# Editing a minibinder against a bacterial thioesterase

The target is a bacterial thioesterase with the sequence: MPELMPVYETQEEVMFFDTDIGGVVHNIAYLRMIETCRTKLATEKMGMNLKSMADTGLYPVVVRTEIDYKYPATLGHKLTIKGRLESLEKVKFWVSFEVYAEGIDRCLITCCQALAMVQMPAGRPQRLPKEWREMWGE

The starting minibinder is: SSPDELAEYASVDELAAVMIDFWDWLEPRGGNPTAQAGIFRFLMAVLDEDKTPQEIIDVFRDALKDPTFRDGLQAFLDQ

All structures and outcomes here come from comparing computed predictions, and none is measured.

## I20V

With I20V, predicted binding comes out weaker than for the template, meaning the best design so far, at this point the starting sequence. Binder Ile20, in helix 2, rests against target Gln126 and Arg127. Valine keeps the branched shape but is one carbon shorter, and the variant cannot be placed reliably on the target. The extra reach of isoleucine may matter, and Ile20 stays.

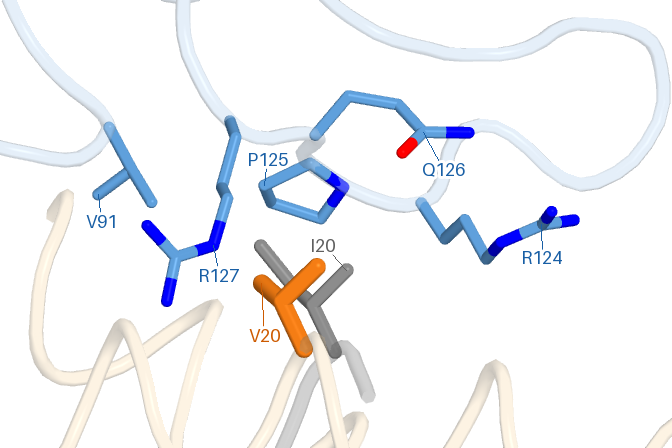
I20V near target Gln126 and Arg127, with the old side chain in gray, the new one in orange and target residues in blue. Dashes in these pictures mark polar contacts in a single prediction; a bond that most other predictions lack is treated as absent in the text.

## I20Q

After I20Q, the binder is expected to lose affinity relative to the template. Glutamine has the length that valence-matched branching in valine lacks, but it brings a polar amide to where isoleucine meets target Gln126 and Arg127. No dependable binding mode emerges, which suggests that length alone is insufficient. The edit is dropped.

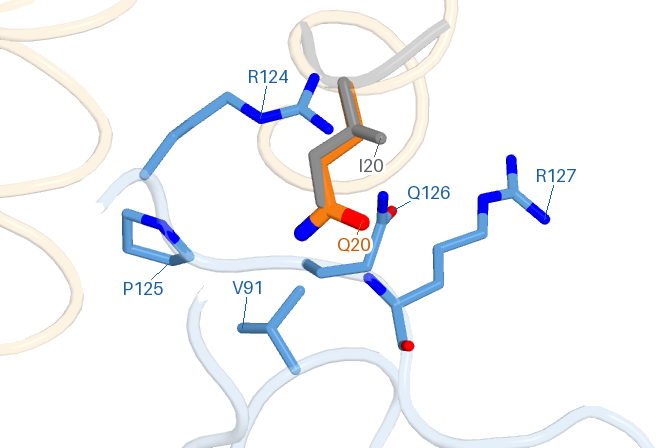
I20Q overlaid on the template's pose, beside target Pro125, Gln126 and Arg127.

## D13Y

For D13Y, the predicted direction of binding is downward. Binder Asp13, in helix 2, touches target Lys90, forms a salt bridge with it and hydrogen-bonds to its backbone, although it also lies near the like-charged target Glu89. With tyrosine the placement becomes uncertain. Losing the attraction, or adding a bulky ring, may cost more than relieving the repulsion gains. Asp13 remains.

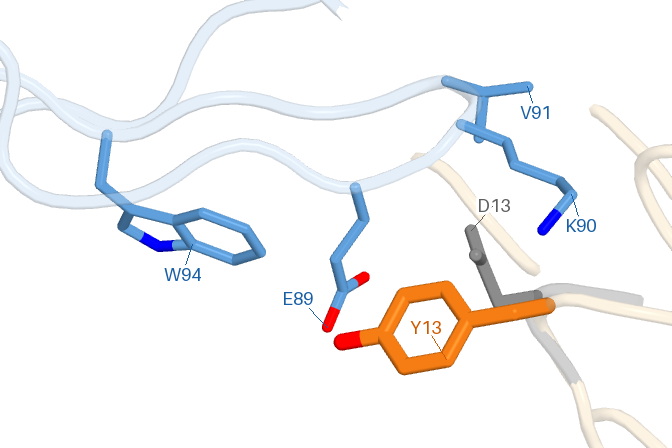
D13Y overlaid on the template's pose, near target Glu89 and Lys90.

## E49L

The E49L variant is predicted to bind better than the template. Binder Glu49, in a loop, lies against target Arg64 and Ala114 and forms a salt bridge with target Lys92. Leucine gives up that bridge and contacts target Val63, Arg64 and Trp94, while binder Leu43 loses touch with target Arg124.

These strand residues offer considerable nonpolar surface, including the hydrocarbon stem of arginine. Covering it is plausibly worth more than the lost charge pair. E49L enters the template.

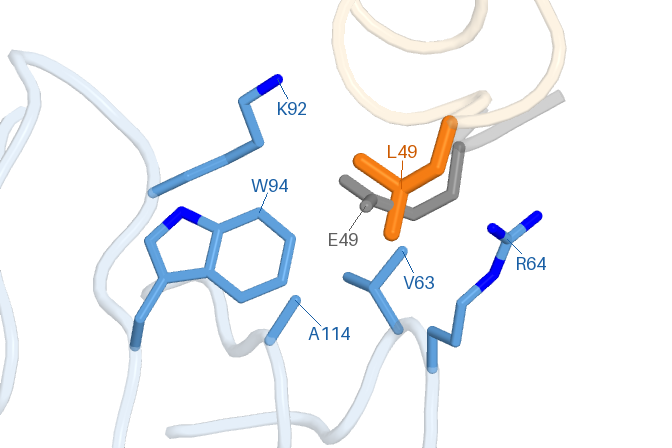
E49L among target Val63, Arg64, Lys92, Trp94 and Ala114.

## L49D

With L49D, modelled binding comes out far weaker than for the new template. The leucine that meets target Val63, Arg64 and Trp94 gives way to a short, charged side chain, and the complex is no longer well defined. Aspartate is costly to strip of water and probably covers this patch poorly. Leu49 is retained.

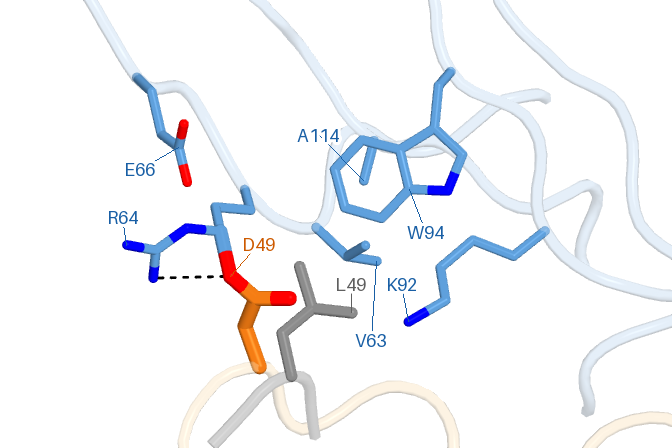
L49D facing target Val63, Arg64, Lys92 and Trp94.

## V46E

After V46E, the binder shows a large predicted loss in affinity. Binder Val46, in helix 3, hydrogen-bonds to target Lys92 through its backbone. Glutamate could in principle keep such a bond, so this contact does not explain the loss, and the variant yields no trustworthy arrangement to inspect. The template keeps Val46.

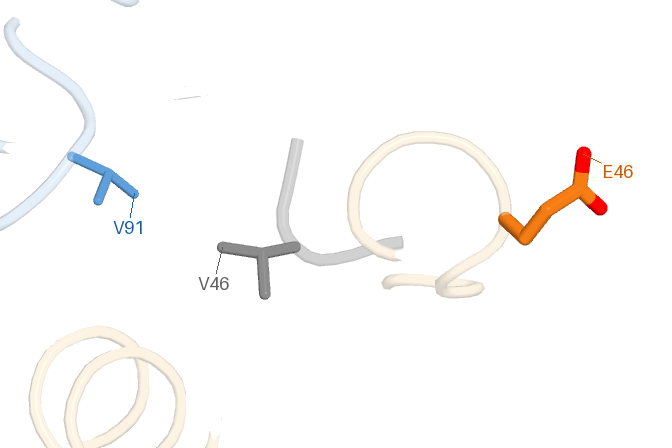
V46E overlaid on the template's pose, next to target Val91.

## W23Q

W23Q sends predicted binding sharply downward. Binder Trp23, in helix 2, lies against target Ala122 and Arg124. A broad aromatic ring is a good partner for arginine, and glutamine offers much less surface. That may account for the loss, though the variant's position on the target is unresolved. Trp23 stays.

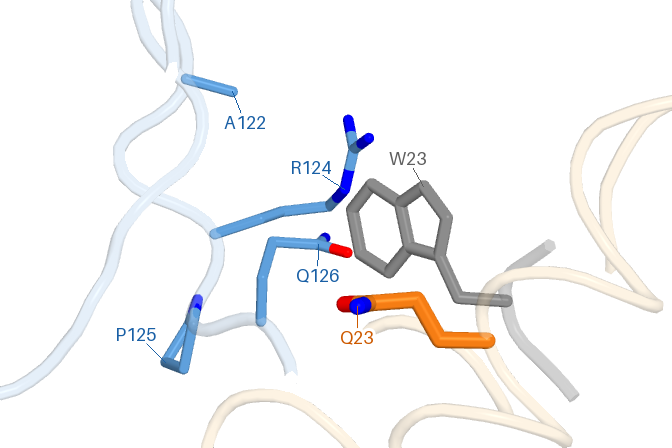
W23Q beside target Ala122 and Arg124.

## I20H

Set against the template, the I20H variant is predicted to bind far worse. A flat, polar ring replaces the isoleucine that touches target Gln126 and Arg127, and the binder finds no convincing seat. Together with valine and glutamine, histidine suggests that this site needs both the shape and the nonpolar character of isoleucine. The edit is set aside.

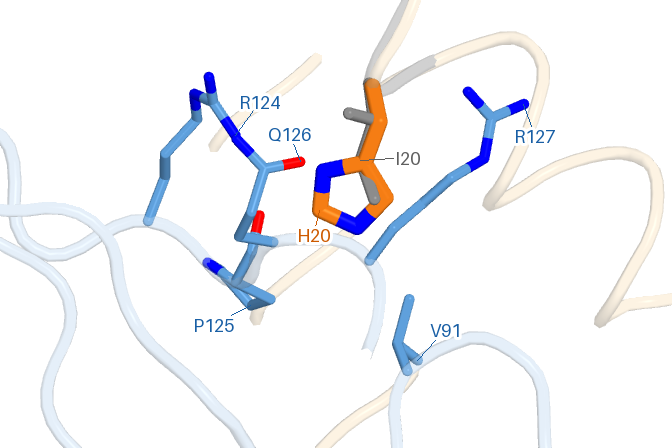
I20H overlaid on the template's pose, near target Val91, Gln126 and Arg127.

## L43F

With L43F, computed binding comes out far weaker than for the template. Binder Leu43, in helix 3, sits against target Pro125. Phenylalanine is also hydrophobic, but its larger, rigid ring may not fit the space, although the modelled complex is too uncertain to confirm this. Leu43 remains.

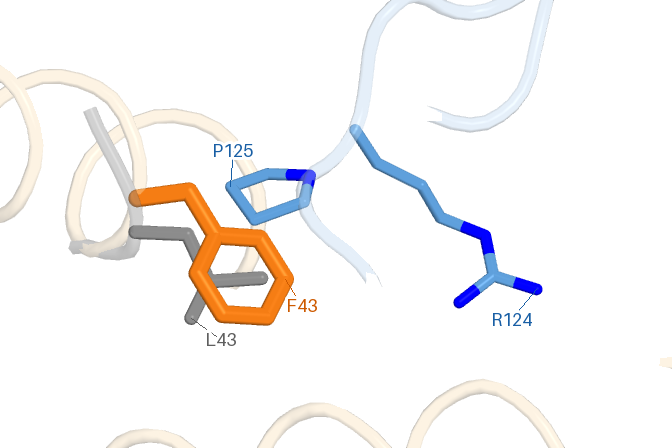
L43F next to target Arg124 and Pro125.

## L43I

After L43I, affinity is expected to fall below the template's. Isoleucine still touches target Pro125, but other contacts shift. Binder Ile20 gains target Pro125, and binder Glu27 forms a salt bridge with target Arg124. Meanwhile binder Trp23, Phe40 and Leu47 part from target Ala122, Arg124 and Val63, respectively.

Branching closer to the backbone may alter how the helices sit. Since both a larger residue and an isomer fare worse, leucine's particular shape seems to matter, and it is kept.

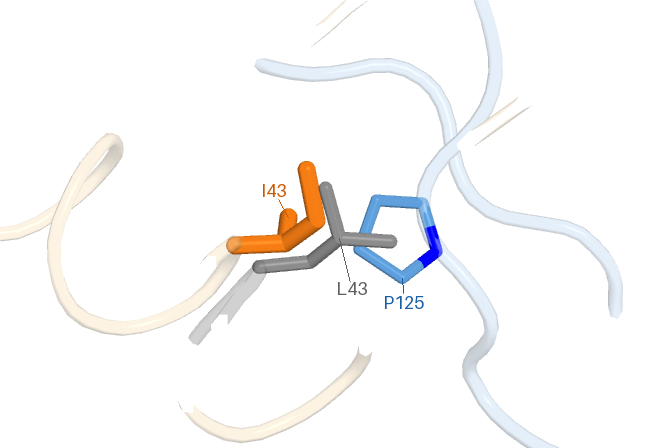
L43I against target Pro125.

## D13Y in the E49L background

For D13Y on the present template, the predicted direction is steeply downward. Here binder Asp13 touches target Lys90 and remains near target Glu89, without the earlier salt bridge or hydrogen bond. Tyrosine again leaves the binding mode unsettled. The bridge alone therefore cannot explain both results, and bulk or the loss of a looser attraction may contribute. Asp13 stays.

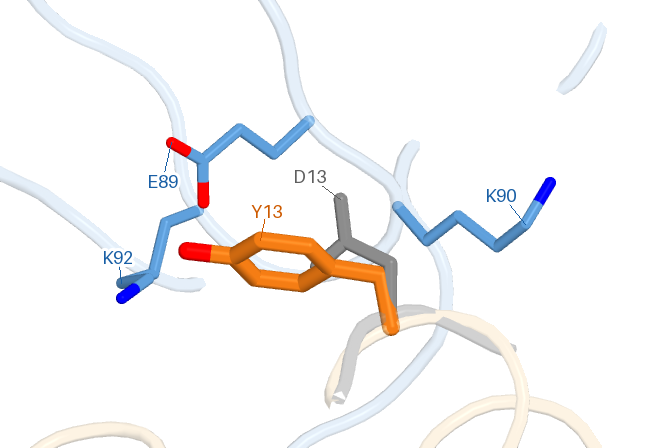
D13Y overlaid on the template's pose, with target Glu89, Lys90 and Lys92.

## T68E

The T68E variant is judged about equivalent to the template in predicted binding. Binder position 68 lies in helix 5, where neither threonine nor glutamate makes a lasting contact with the target. The added charge apparently has no partner, and the edit is not carried forward.

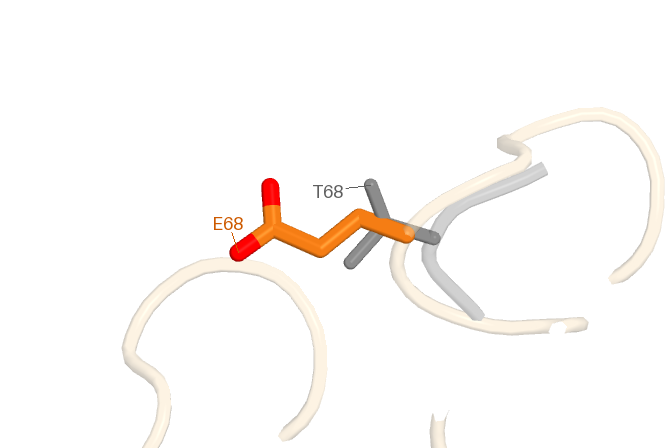
T68E, with no target residue close enough to be drawn.

## F40M

With F40M, predicted binding comes out stronger than for the template. Binder Phe40, in helix 3, leans on target Arg124, and methionine does the same. Elsewhere, binder Leu43 regains target Arg124 and the backbone of binder Ala17 hydrogen-bonds to target Arg127, while binder Leu47 leaves target Val63.

A slimmer, more flexible side chain may let helices 2 and 3 settle more comfortably against the two arginines. F40M joins E49L in the template.

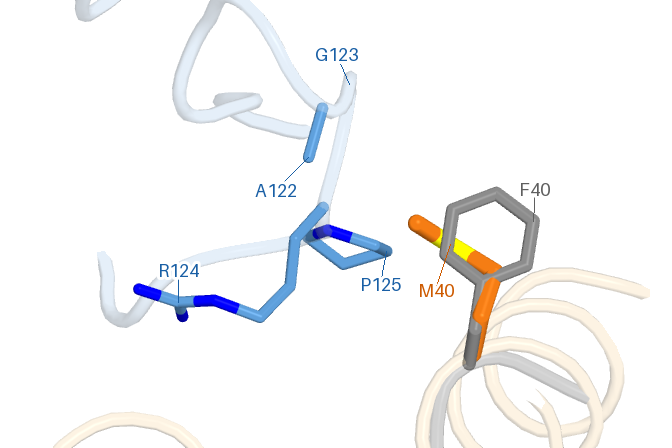
F40M beside target Ala122, Gly123, Arg124 and Pro125.

## L49D in the F40M background

After L49D, the binder again shows a large predicted loss in affinity. In this template, binder Leu49 contacts target Val63 and Arg64. Aspartate still touches Arg64 and forms salt bridges with both it and target Lys92, but loses Val63. As with glutamate at this position, charge pairing seems a poor substitute for nonpolar contact. Leu49 is retained.

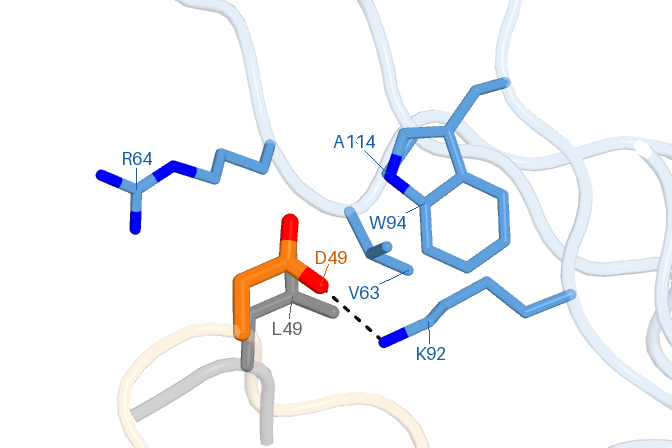
L49D among target Val63, Arg64 and Lys92.

## A17D

A17D moves predicted binding upward. Binder Ala17, in helix 2, reaches target Arg127 only through a backbone hydrogen bond. Aspartate preserves that bond, touches target Lys90 and forms salt bridges with both Lys90 and Arg127. Binder Leu49 also picks up target Ala114.

Unlike at position 49, the carboxylate gains two positive partners without displacing a large hydrophobic side chain, which probably explains the difference. A17D is added to the template.

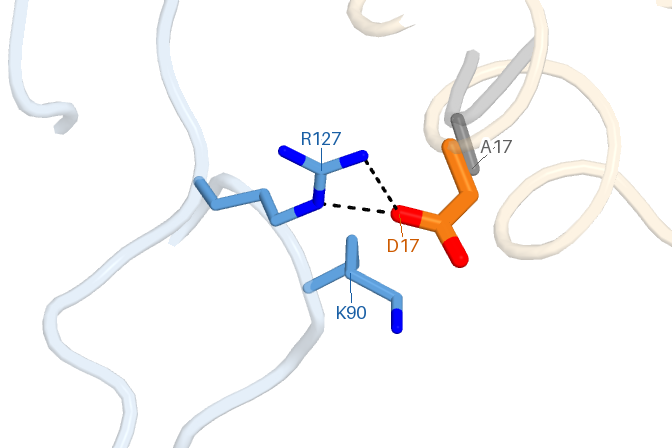
A17D with target Lys90 and Arg127.

## W23Y

The W23Y variant is predicted to bind far worse than the template. Tyrosine keeps tryptophan's contact with target Arg124 but loses target Ala122. Binder Leu43 and Leu49 also separate from target Arg124 and Ala114, respectively. Taken with the glutamine result, this suggests that the site needs the full span of tryptophan's fused rings. Trp23 stays.

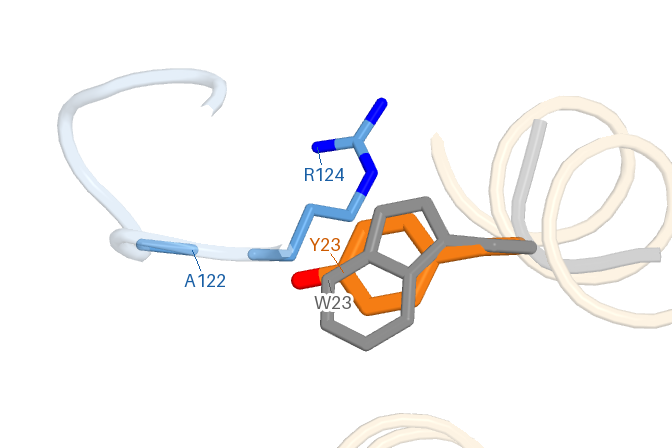
W23Y next to target Ala122 and Arg124.

## E55D

With E55D, modelled binding comes out about equal to the template's. Binder position 55, in helix 4, has no consistent contact with the target as either acid. Binder Leu49 loses its contact with target Ala114, apparently at little cost. The template is unchanged.

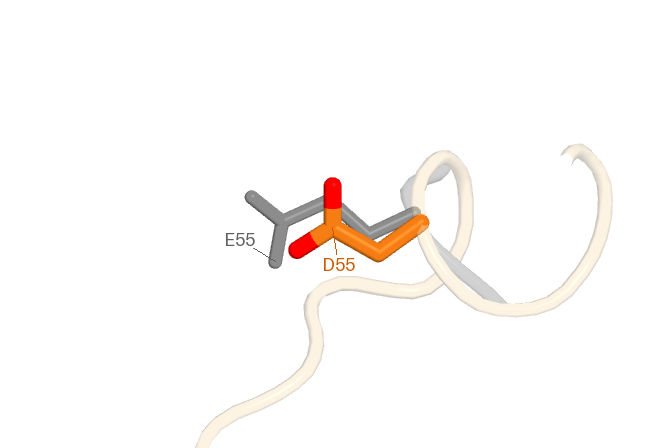
E55D, with no target residue near enough to appear.

## A17D/F40M/E49L

The best design of the series carries A17D/F40M/E49L. It is predicted to bind far better than the starting sequence, and its interface is modelled with confidence.

Its sequence is: SSPDELAEYASVDELADVMIDFWDWLEPRGGNPTAQAGIMRFLMAVLDLDKTPQEIIDVFRDALKDPTFRDGLQAFLDQ

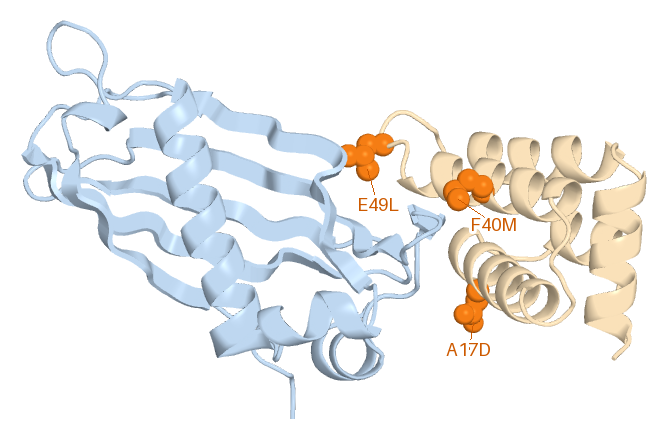
The whole final complex, with the target in pale blue, the binder in pale orange and the side chains of binder Asp17, Met40 and Leu49 as orange spheres.

## What this target wants from a binder

The predictions favor acidic side chains facing the target's positive residues. On helix 2, binder Asp17 pairs with target Lys90 and Arg127, binder Asp21 with target Arg127, and binder Asp24 with target Arg124. In the loop, binder Asp50 pairs with target Arg64. Of these, only position 17 is tested by an edit.

They also favor closely fitted nonpolar side chains along the target stretch from Ala122 to Arg127: isoleucine at binder position 20, tryptophan at 23, methionine over phenylalanine at 40, and leucine at 43. Binder Met44 and Leu47, both unedited, add contacts with target Pro125. At binder position 49, facing target Val63 and Arg64, leucine is preferred to either acid, even when the acid forms salt bridges.

The predictions disfavor shrinking Trp23, making Ile20 shorter or polar, reshaping Leu43, and placing tyrosine at binder position 13 or glutamate at 46. The edits away from the interface, at binder positions 55 and 68, leave expected affinity about the same.